# Reading a Minibinder Interface, One Mutation at a Time

The target is a Fis family transcriptional regulator from Pseudoalteromonas.

Target sequence: MRKTDKKKDNTLRKALTRFCNEHCEPLSGFEWLTHVIDWQRADNIKVIVVFTTDEQLRSFLGSQMRPQLEAQLMAVLKAEDLAMHNPKKQIVYDTEQQCKVGHNGNWARRLSHL

Starting binder sequence: MTKEEKIQIIKEKGFEFLLKVVYEVLSSQKAFDSKPADAKARWLAYRAFMKFAAKEAKKLGLKISKEEILEVFFDIFDEAHRIAKKKLLEELAQ

The predicted pose of the binder on its target:
Amino acid sequence: MRKTDKKKDNTLRKALTRFCNEHCEPLSGFEWLTHVIDWQRADNIKVIVVFTTDEQLRSFLGSQMRPQLEAQLMAVLKAEDLAMHNPKKQIVYDTEQQCKVGHNGNWARRLSHL
Amino acid sequence: MTKEEKIQIIKEKGFEFLLKVVYEVLSSQKAFDSKPADAKARWLAYRAFMKFAAKEAKKLGLKISKEEILEVFFDIFDEAHRIAKKKLLEELAQ
């Protein structure tokens, strides 16, 4: 079971890296991405997409690239047997700028409620 | 030299490269011993490795796809990350 979860997590990390290379890297201001998952409740996965500045994130959120990115992310997760039932709550957008202002750049503190 | 031998050279040089990059990225993070710091280090190391591996492949006359470079990265990153993080933790304990 723990070995199976480690293998699943490794496969998911590879899939998300490919997703970022193909779909996130072209986005102006994309910085990095992380996921939070409890493998006993894997359908509650959260994906945090981090942009550099608030302006860059706002531009993305108002663009047609947002629904396209979210559809591709959900397809990638589904291919990994992970159904994302509530993308509005499970896809979290954030910025390095807000982390600096609110948490002095400490992502561990900023994401600790997850 | 075969394609496999050229890839092995890239793996060996890439491992030393990743040790340095991961150490630098983690040492720059607040709370570097955390899952978010690990995730950020992985992504930034991957971007740096893509450039590194492409340059090394060109020197070797090797045609290599982005997917093949990604597989090389996954073969070597976890161990480089473990070693770099261990080194940083040991330095802070002194």
């Amino acid at each position: 079971m723990r070995k199976t979860d480690k293998k699943k997590d490794n496969t998911l990390r590879k899939a998300l890296t490919r997703f970022c290379n193909e779909h996130c890297e072209p986005l102006s201001g994309f910085e990095w991405l992380t996921h939070v998952i409890d493998w006993q409740r894997a359908d509650n996965i959260k994906v945090i997409v981090v942009f550099t500045t608030d302006e860059q994130l706002r531009s993305f959120l108002g663009s047609q690239m947002r629904p396209q990115l979210e559809a591709q992310l959900m397809a990638v997760l589904k291919a990994e047997d992970l159904a994302m039932h509530n993308p509005k709550k499970q896809i979290v957008y954030d910025t390095e700028q807000q982390c600096k202002v609110g948490h002095n750049g400490n992502w561990a503190r900023r994401l600790s409620h997850l | 030299m075969t394609k496999e031998e050229k890839i092995q050279i890239i793996k060996e040089k890439g491992f030393e490269f990743l040790l340095k990059v991961v150490y630098e990225v983690l040492s720059s993070q607040k709370a570097f011993d955390s899952k978010p710091a690990d995730a950020k280090a992985r992504w930034l190391a991957y971007r740096a490795f893509m450039k590194f591996a492409a340059k090394e492949a060109k020197k070797l006359g090797l045609k290599i796809s982005k997917e093949e470079i990604l597989e090389v990265f996954f073969d070597i990153f976890d161990e480089a990350h473990r070693i770099a993080k261990k080194k940083l933790l040991e330095e802070l304990a002194q």

All structures here are computer models, and the effects on binding are predicted from them rather than measured.

## 1. Glutamate 67 to aspartate

Does changing the binder's glutamate 67 to aspartate leave affinity intact?

Prediction: Yes, it stays about the same.

Glu67, on the binder's third helix, forms a salt bridge with target Arg18. Aspartate keeps the charge but is one carbon shorter and makes no steady contact, so that bridge appears dispensable. The starting design remains our template, the best design so far.

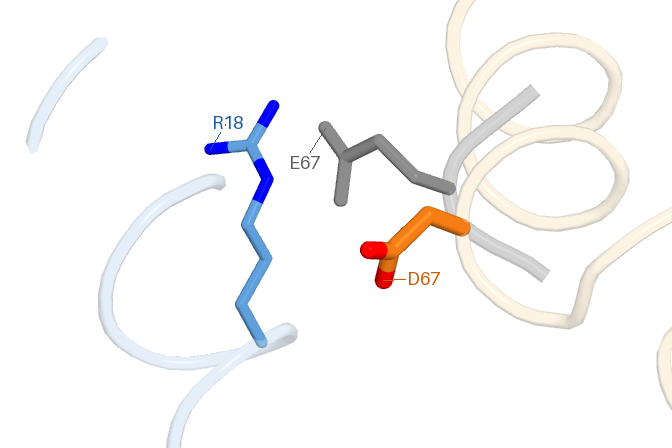
Glutamate 67 (gray) to aspartate (orange), with target Arg18 (blue). These views use one predicted model apiece and draw its polar contacts as dashes; the discussion ignores those that don't recur across predictions.

## 2. Serine 34 to aspartate

Is binding worse or better after mutating serine 34 to aspartate?

Prediction: Far worse.

Either side chain in this binder loop only grazes target Ala108, so the contacts do not explain the drop. The added charge may be poorly accommodated, or it may disturb the loop. Serine stays.

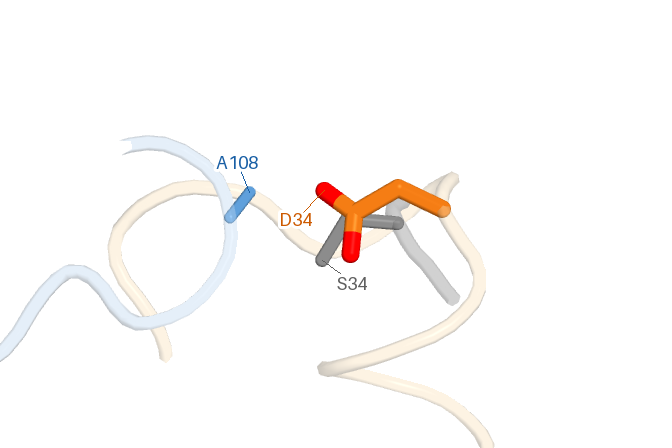
Serine 34 to aspartate, with target Ala108.

## 3. Aspartate 78 to tyrosine

What is the expected effect of changing aspartate 78 to tyrosine?

Prediction: It should enhance binding.

Asp78, on the binder's third helix, hardly reaches target Arg13, whereas tyrosine hydrogen-bonds to it. The longer reach probably helps. Nearby, binder Phe74 gains contact with target Arg13 and binder Leu70 with target Thr17, although the losses include binder Glu71's salt bridge to target Arg18. This mutant becomes the template.

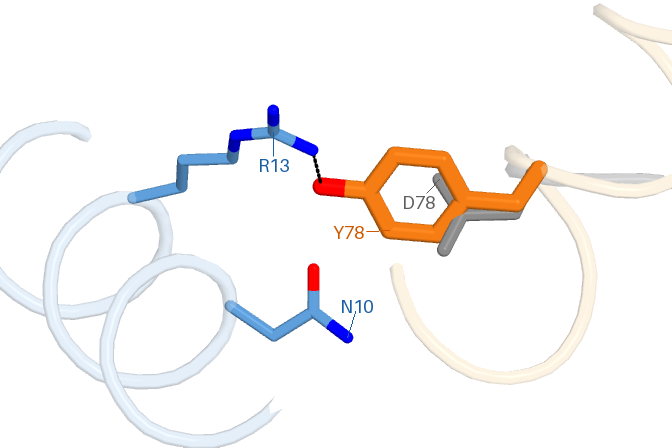
Aspartate 78 to tyrosine, with target Asn10 and Arg13.

## 4. Arginine 47 to tyrosine

Might the arginine 47 to tyrosine mutant bind more poorly?

Prediction: No, binding should be similar.

On the binder's second helix, Arg47 forms a salt bridge with target Glu25. Tyrosine instead rests against target Phe30, and binder Tyr46 gains a hydrogen bond to target Asn21. The new contacts may offset the lost charge pair. The template is unchanged.

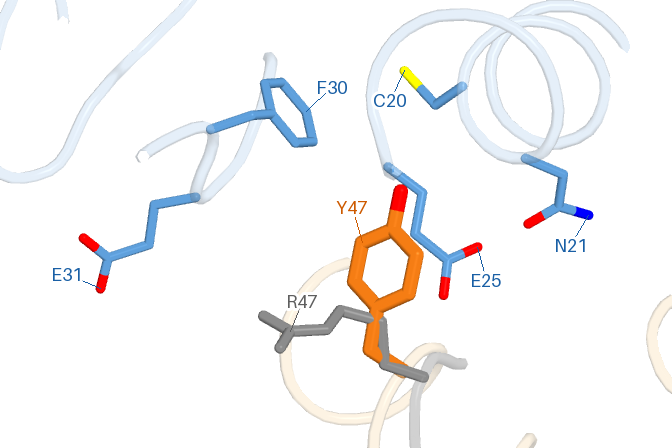
Arginine 47 to tyrosine, with target Asn21, Glu25 and Phe30.

## 5. Tryptophan 43 to phenylalanine

Is tryptophan 43 to phenylalanine better, worse or a tie?

Prediction: A tie.

Trp43, on the binder's second helix, lies against target Thr17, Cys20, Phe30 and Trp32 and hydrogen-bonds to the backbone of Glu31. Phenylalanine loses that bond and Phe30 but reaches target Leu16 and Leu33. Nonpolar packing seems able to replace the hydrogen bond. The mutation is not kept.

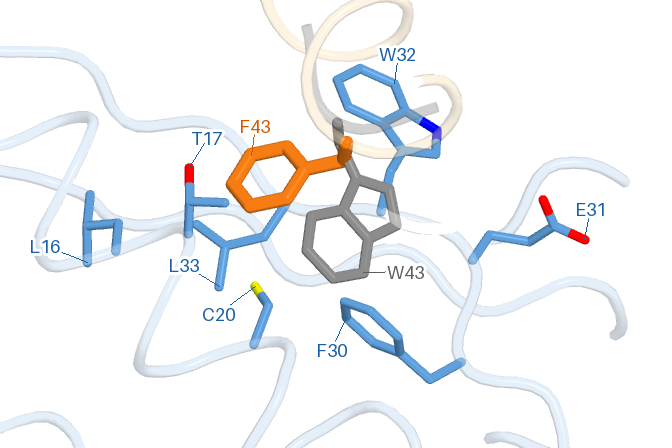
Tryptophan 43 to phenylalanine, with target Leu16, Thr17, Cys20, Trp32 and Leu33.

## 6. Phenylalanine 74 to tyrosine

Does affinity survive changing phenylalanine 74 to tyrosine?

Prediction: Yes, it is essentially intact.

From the binder's third helix, Phe74 covers target Arg13, Lys14 and Thr17. Tyrosine gives up Arg13, keeps the other contacts and adds a hydrogen bond to Thr17, apparently an even trade. The template keeps phenylalanine.

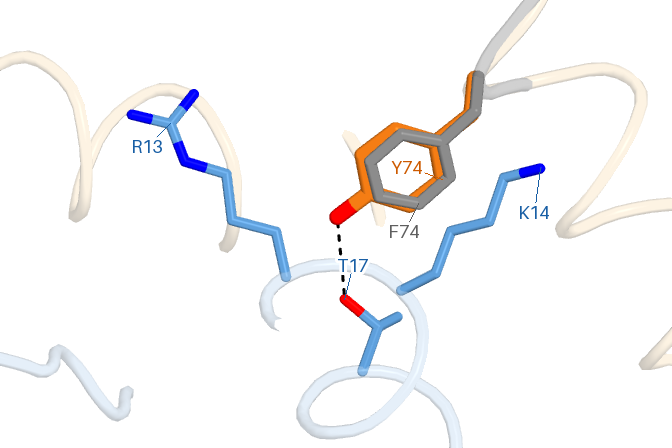
Phenylalanine 74 to tyrosine, with target Arg13, Lys14 and Thr17.

## 7. Leucine 70 to tyrosine

Does leucine 70 to tyrosine make binding worse or better?

Prediction: Worse.

Leu70, on the binder's third helix, nestles against target Lys14, Thr17 and Arg18. Tyrosine hydrogen-bonds to the Lys14 backbone but loses Thr17, and binder Glu71 loses the salt bridge it makes to target Lys14 in the template. The ring may be too bulky here, and leucine stays.

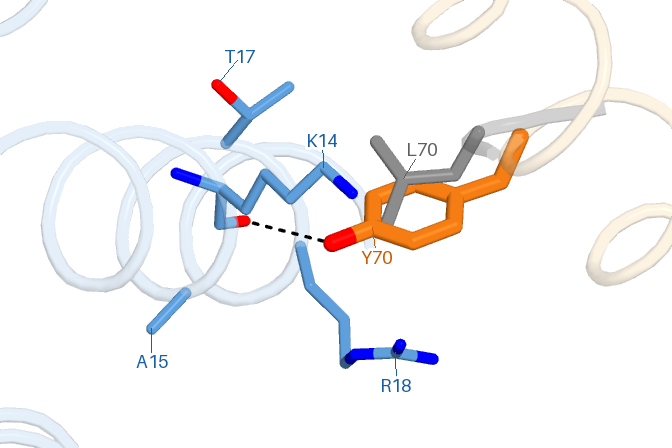
Leucine 70 to tyrosine, with target Lys14, Thr17 and Arg18.

## 8. Lysine 40 to arginine

What should we expect from changing lysine 40 to arginine?

Prediction: Little or no effect on binding.

At this site on the binder's second helix, both residues lean on target Trp32 and form a salt bridge with target Glu96. Either long, positively charged side chain seems to serve. The template keeps lysine.

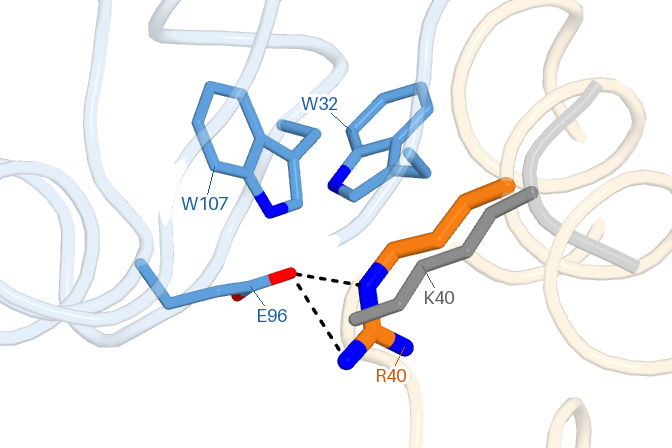
Lysine 40 to arginine, with target Trp32, Glu96 and Trp107.

## 9. Phenylalanine 74 to isoleucine

Might the phenylalanine 74 to isoleucine mutant bind more poorly?

Prediction: Yes, much poorer binding is expected.

Isoleucine keeps contact with target Lys14 but loses Arg13 and Thr17. The hydrogen bond from binder Tyr78 to target Arg13 also disappears. A shorter, branched side chain probably cannot span this stretch of target helix as an aromatic ring does. The mutation is dropped.

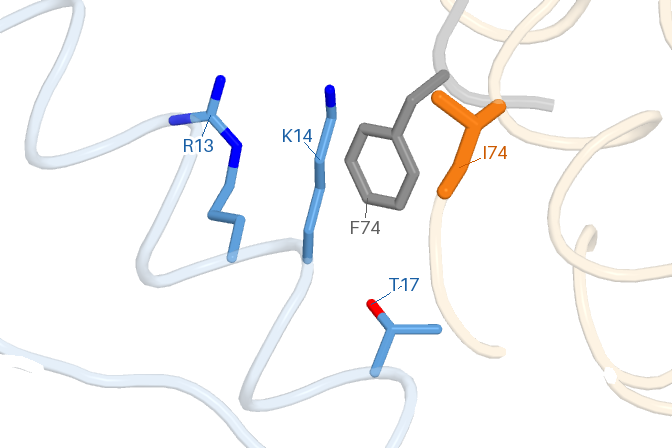
Phenylalanine 74 to isoleucine, with target Arg13, Lys14 and Thr17.

## 10. Tryptophan 43 to isoleucine

How does tryptophan 43 to isoleucine rate: better, worse or a tie?

Prediction: Better.

Isoleucine holds on to target Thr17, Cys20 and Trp32 while giving up Phe30 and the Glu31 backbone bond. Binder Ala39 now meets target Trp32, and binder Arg42 hydrogen-bonds to target Thr17. A compact aliphatic residue may let the second helix settle better than either aromatic ring does. This mutant, which also carries Tyr78, becomes the template.

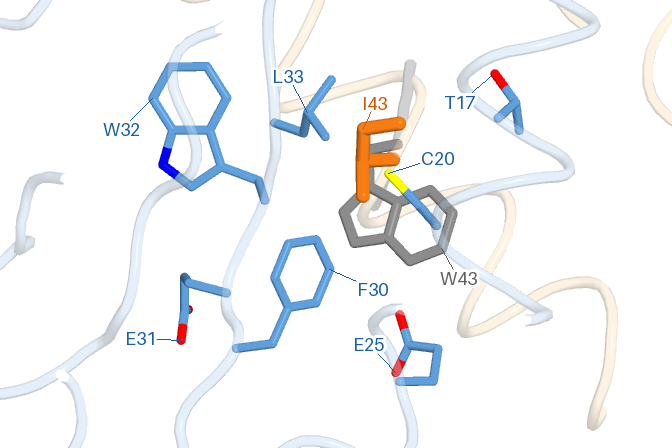
Tryptophan 43 to isoleucine, with target Thr17, Cys20, Phe30, Glu31 and Trp32.

## 11. Tyrosine 46 to asparagine

Does tyrosine 46 to asparagine leave affinity intact?

Prediction: Yes, it holds about steady.

Tyr46, on the binder's second helix, sits against target Thr17 and Asn21. Asparagine still touches Thr17 and hydrogen-bonds to Asn21, which may compensate for the missing ring on this polar patch. The template keeps tyrosine.

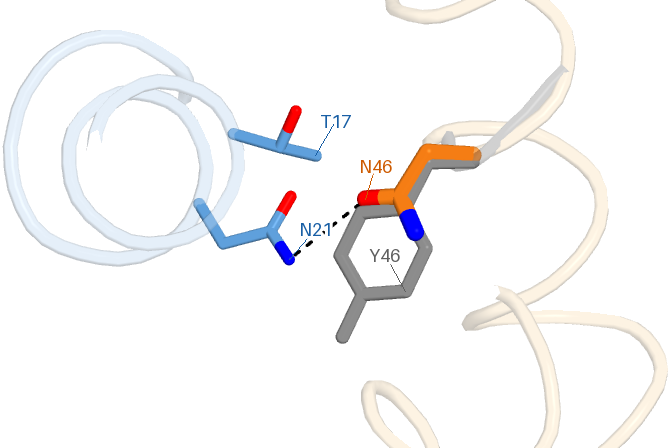
Tyrosine 46 to asparagine, with target Thr17 and Asn21.

## 12. Leucine 70 to valine

Is binding worse or better after mutating leucine 70 to valine?

Prediction: Worse.

In this template, leucine contacts target Lys14 and Arg18, but valine reaches only Arg18. Binder Glu67 and Glu71 also lose their salt bridges. With tyrosine apparently too large and valine too short, the site seems to suit leucine's size, and leucine is retained.

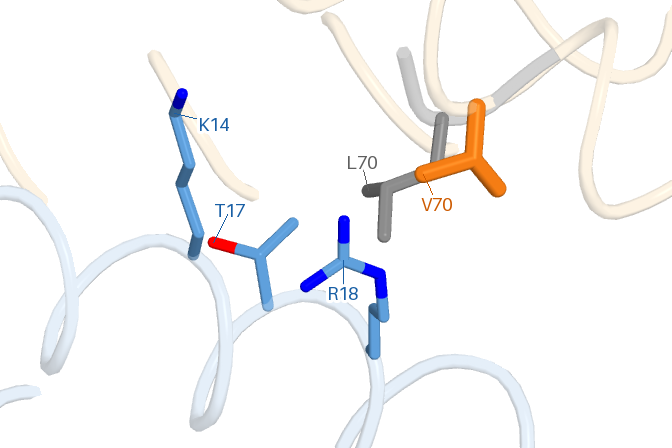
Leucine 70 to valine, with target Lys14, Thr17 and Arg18.

## 13. Leucine 44 to lysine

What is the expected effect of changing leucine 44 to lysine?

Prediction: No appreciable change in binding.

Leu44, on the binder's second helix, just brushes target Glu31, while lysine forms a salt bridge with it. The cost of drawing both charges away from water may cancel their attraction. The template stays as it is.

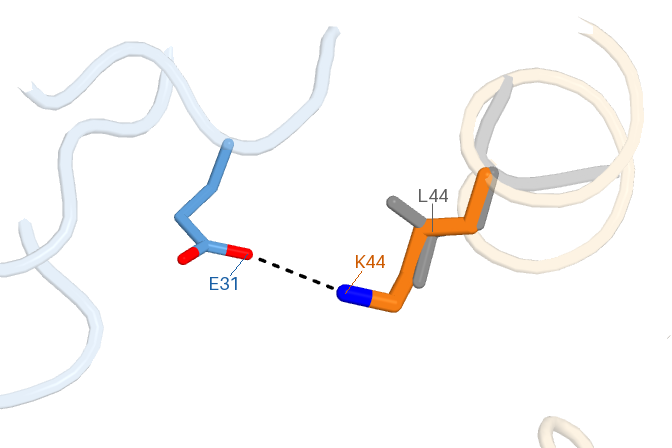
Leucine 44 to lysine, with target Glu31.

## 14. Lysine 30 to leucine

Could changing lysine 30 to leucine weaken binding?

Prediction: No, binding should be much the same.

Lys30, in a binder loop, lies along the target loop of Asn104, Gly105 and Asn106. Leucine keeps contact with both asparagines, suggesting that the positive charge contributes little. The mutation is not carried forward.

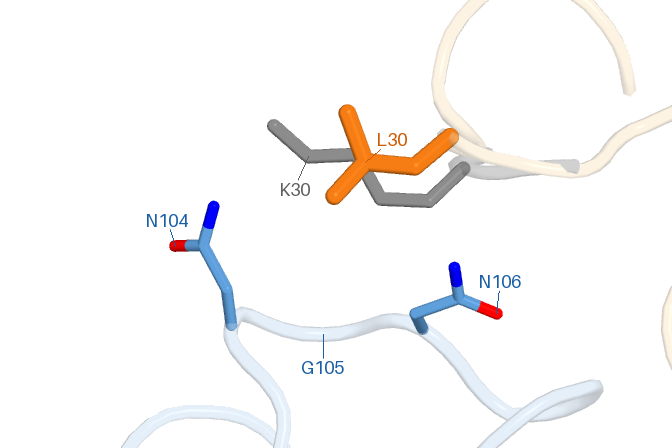
Lysine 30 to leucine, with target Asn104, Gly105 and Asn106.

## 15. Phenylalanine 74 to tyrosine, alongside Ile43

With Ile43 in the template, is phenylalanine 74 to tyrosine better, worse or a tie?

Prediction: Worse.

Both rings touch target Lys14 and Thr17, and tyrosine again hydrogen-bonds to Thr17. This time, binder Arg42 loses the bond to Thr17 that it gained with Ile43. Competition for that threonine could explain why a previously neutral mutation now carries a cost. Phenylalanine stays.

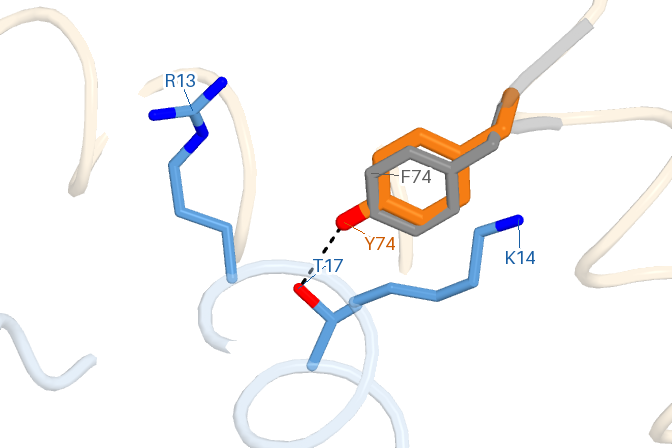
Phenylalanine 74 to tyrosine, with target Arg13, Lys14 and Thr17.

## 16. Glutamate 71 to tyrosine

Does glutamate 71 to tyrosine leave affinity intact?

Prediction: No, it drops sharply.

Glu71, on the binder's third helix, forms a salt bridge with target Lys14, which neutral tyrosine cannot do. That loss may contribute, but the mutant cannot be placed reliably on the target, so its contacts are unknown. The template keeps glutamate.

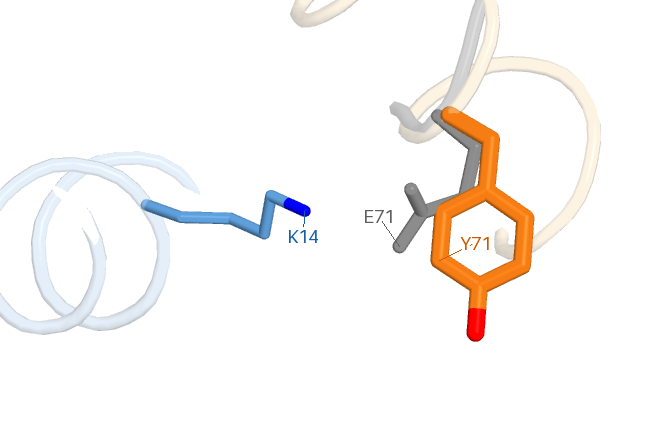
Glutamate 71 to tyrosine, overlaid on the template's pose, with target Lys14.

## What this target wants from a binder

The best design overall combines aspartate 78 to tyrosine with tryptophan 43 to isoleucine. It is predicted to bind far better than the start, and its interface is modelled with confidence.

Final binder sequence: MTKEEKIQIIKEKGFEFLLKVVYEVLSSQKAFDSKPADAKARILAYRAFMKFAAKEAKKLGLKISKEEILEVFFDIFYEAHRIAKKKLLEELAQ

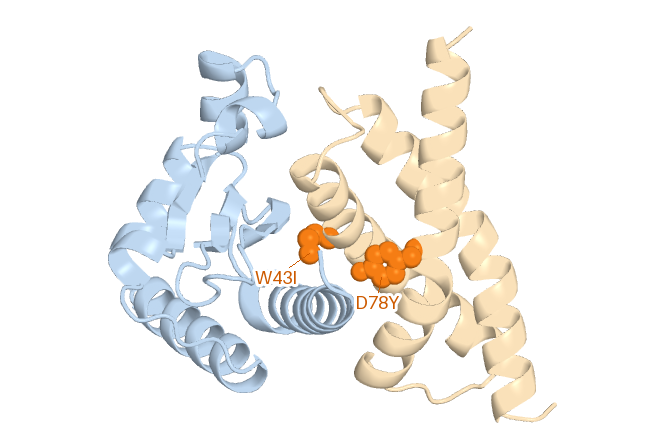
The final complex, with the target pale blue, the binder pale orange and the changed side chains, Ile43 and Tyr78, as orange spheres.

On the binder's second helix, the predictions favor a compact hydrophobic residue at position 43, against target Thr17, Cys20 and Trp32. Binder Pro36, Ala39 and Arg42 add contacts, and either lysine or arginine at 40 pairs with target Glu96.

The third helix faces the target's Arg13, Lys14 and Arg18, whose side chains offer nonpolar stems as well as charged tips. Here the predictions favor a medium-sized leucine at binder position 70, an acidic glutamate at 71, phenylalanine's plain ring at 74 and a hydrogen-bonding tyrosine at 78.

Binder positions 30, 44, 46, 47 and 67 tolerate the substitutions tried, and a new salt bridge or hydrogen bond does not guarantee a predicted gain. The predictions argue against aspartate at 34, tyrosine or valine at 70, tyrosine at 71, isoleucine at 74 and, once Ile43 is present, tyrosine at 74.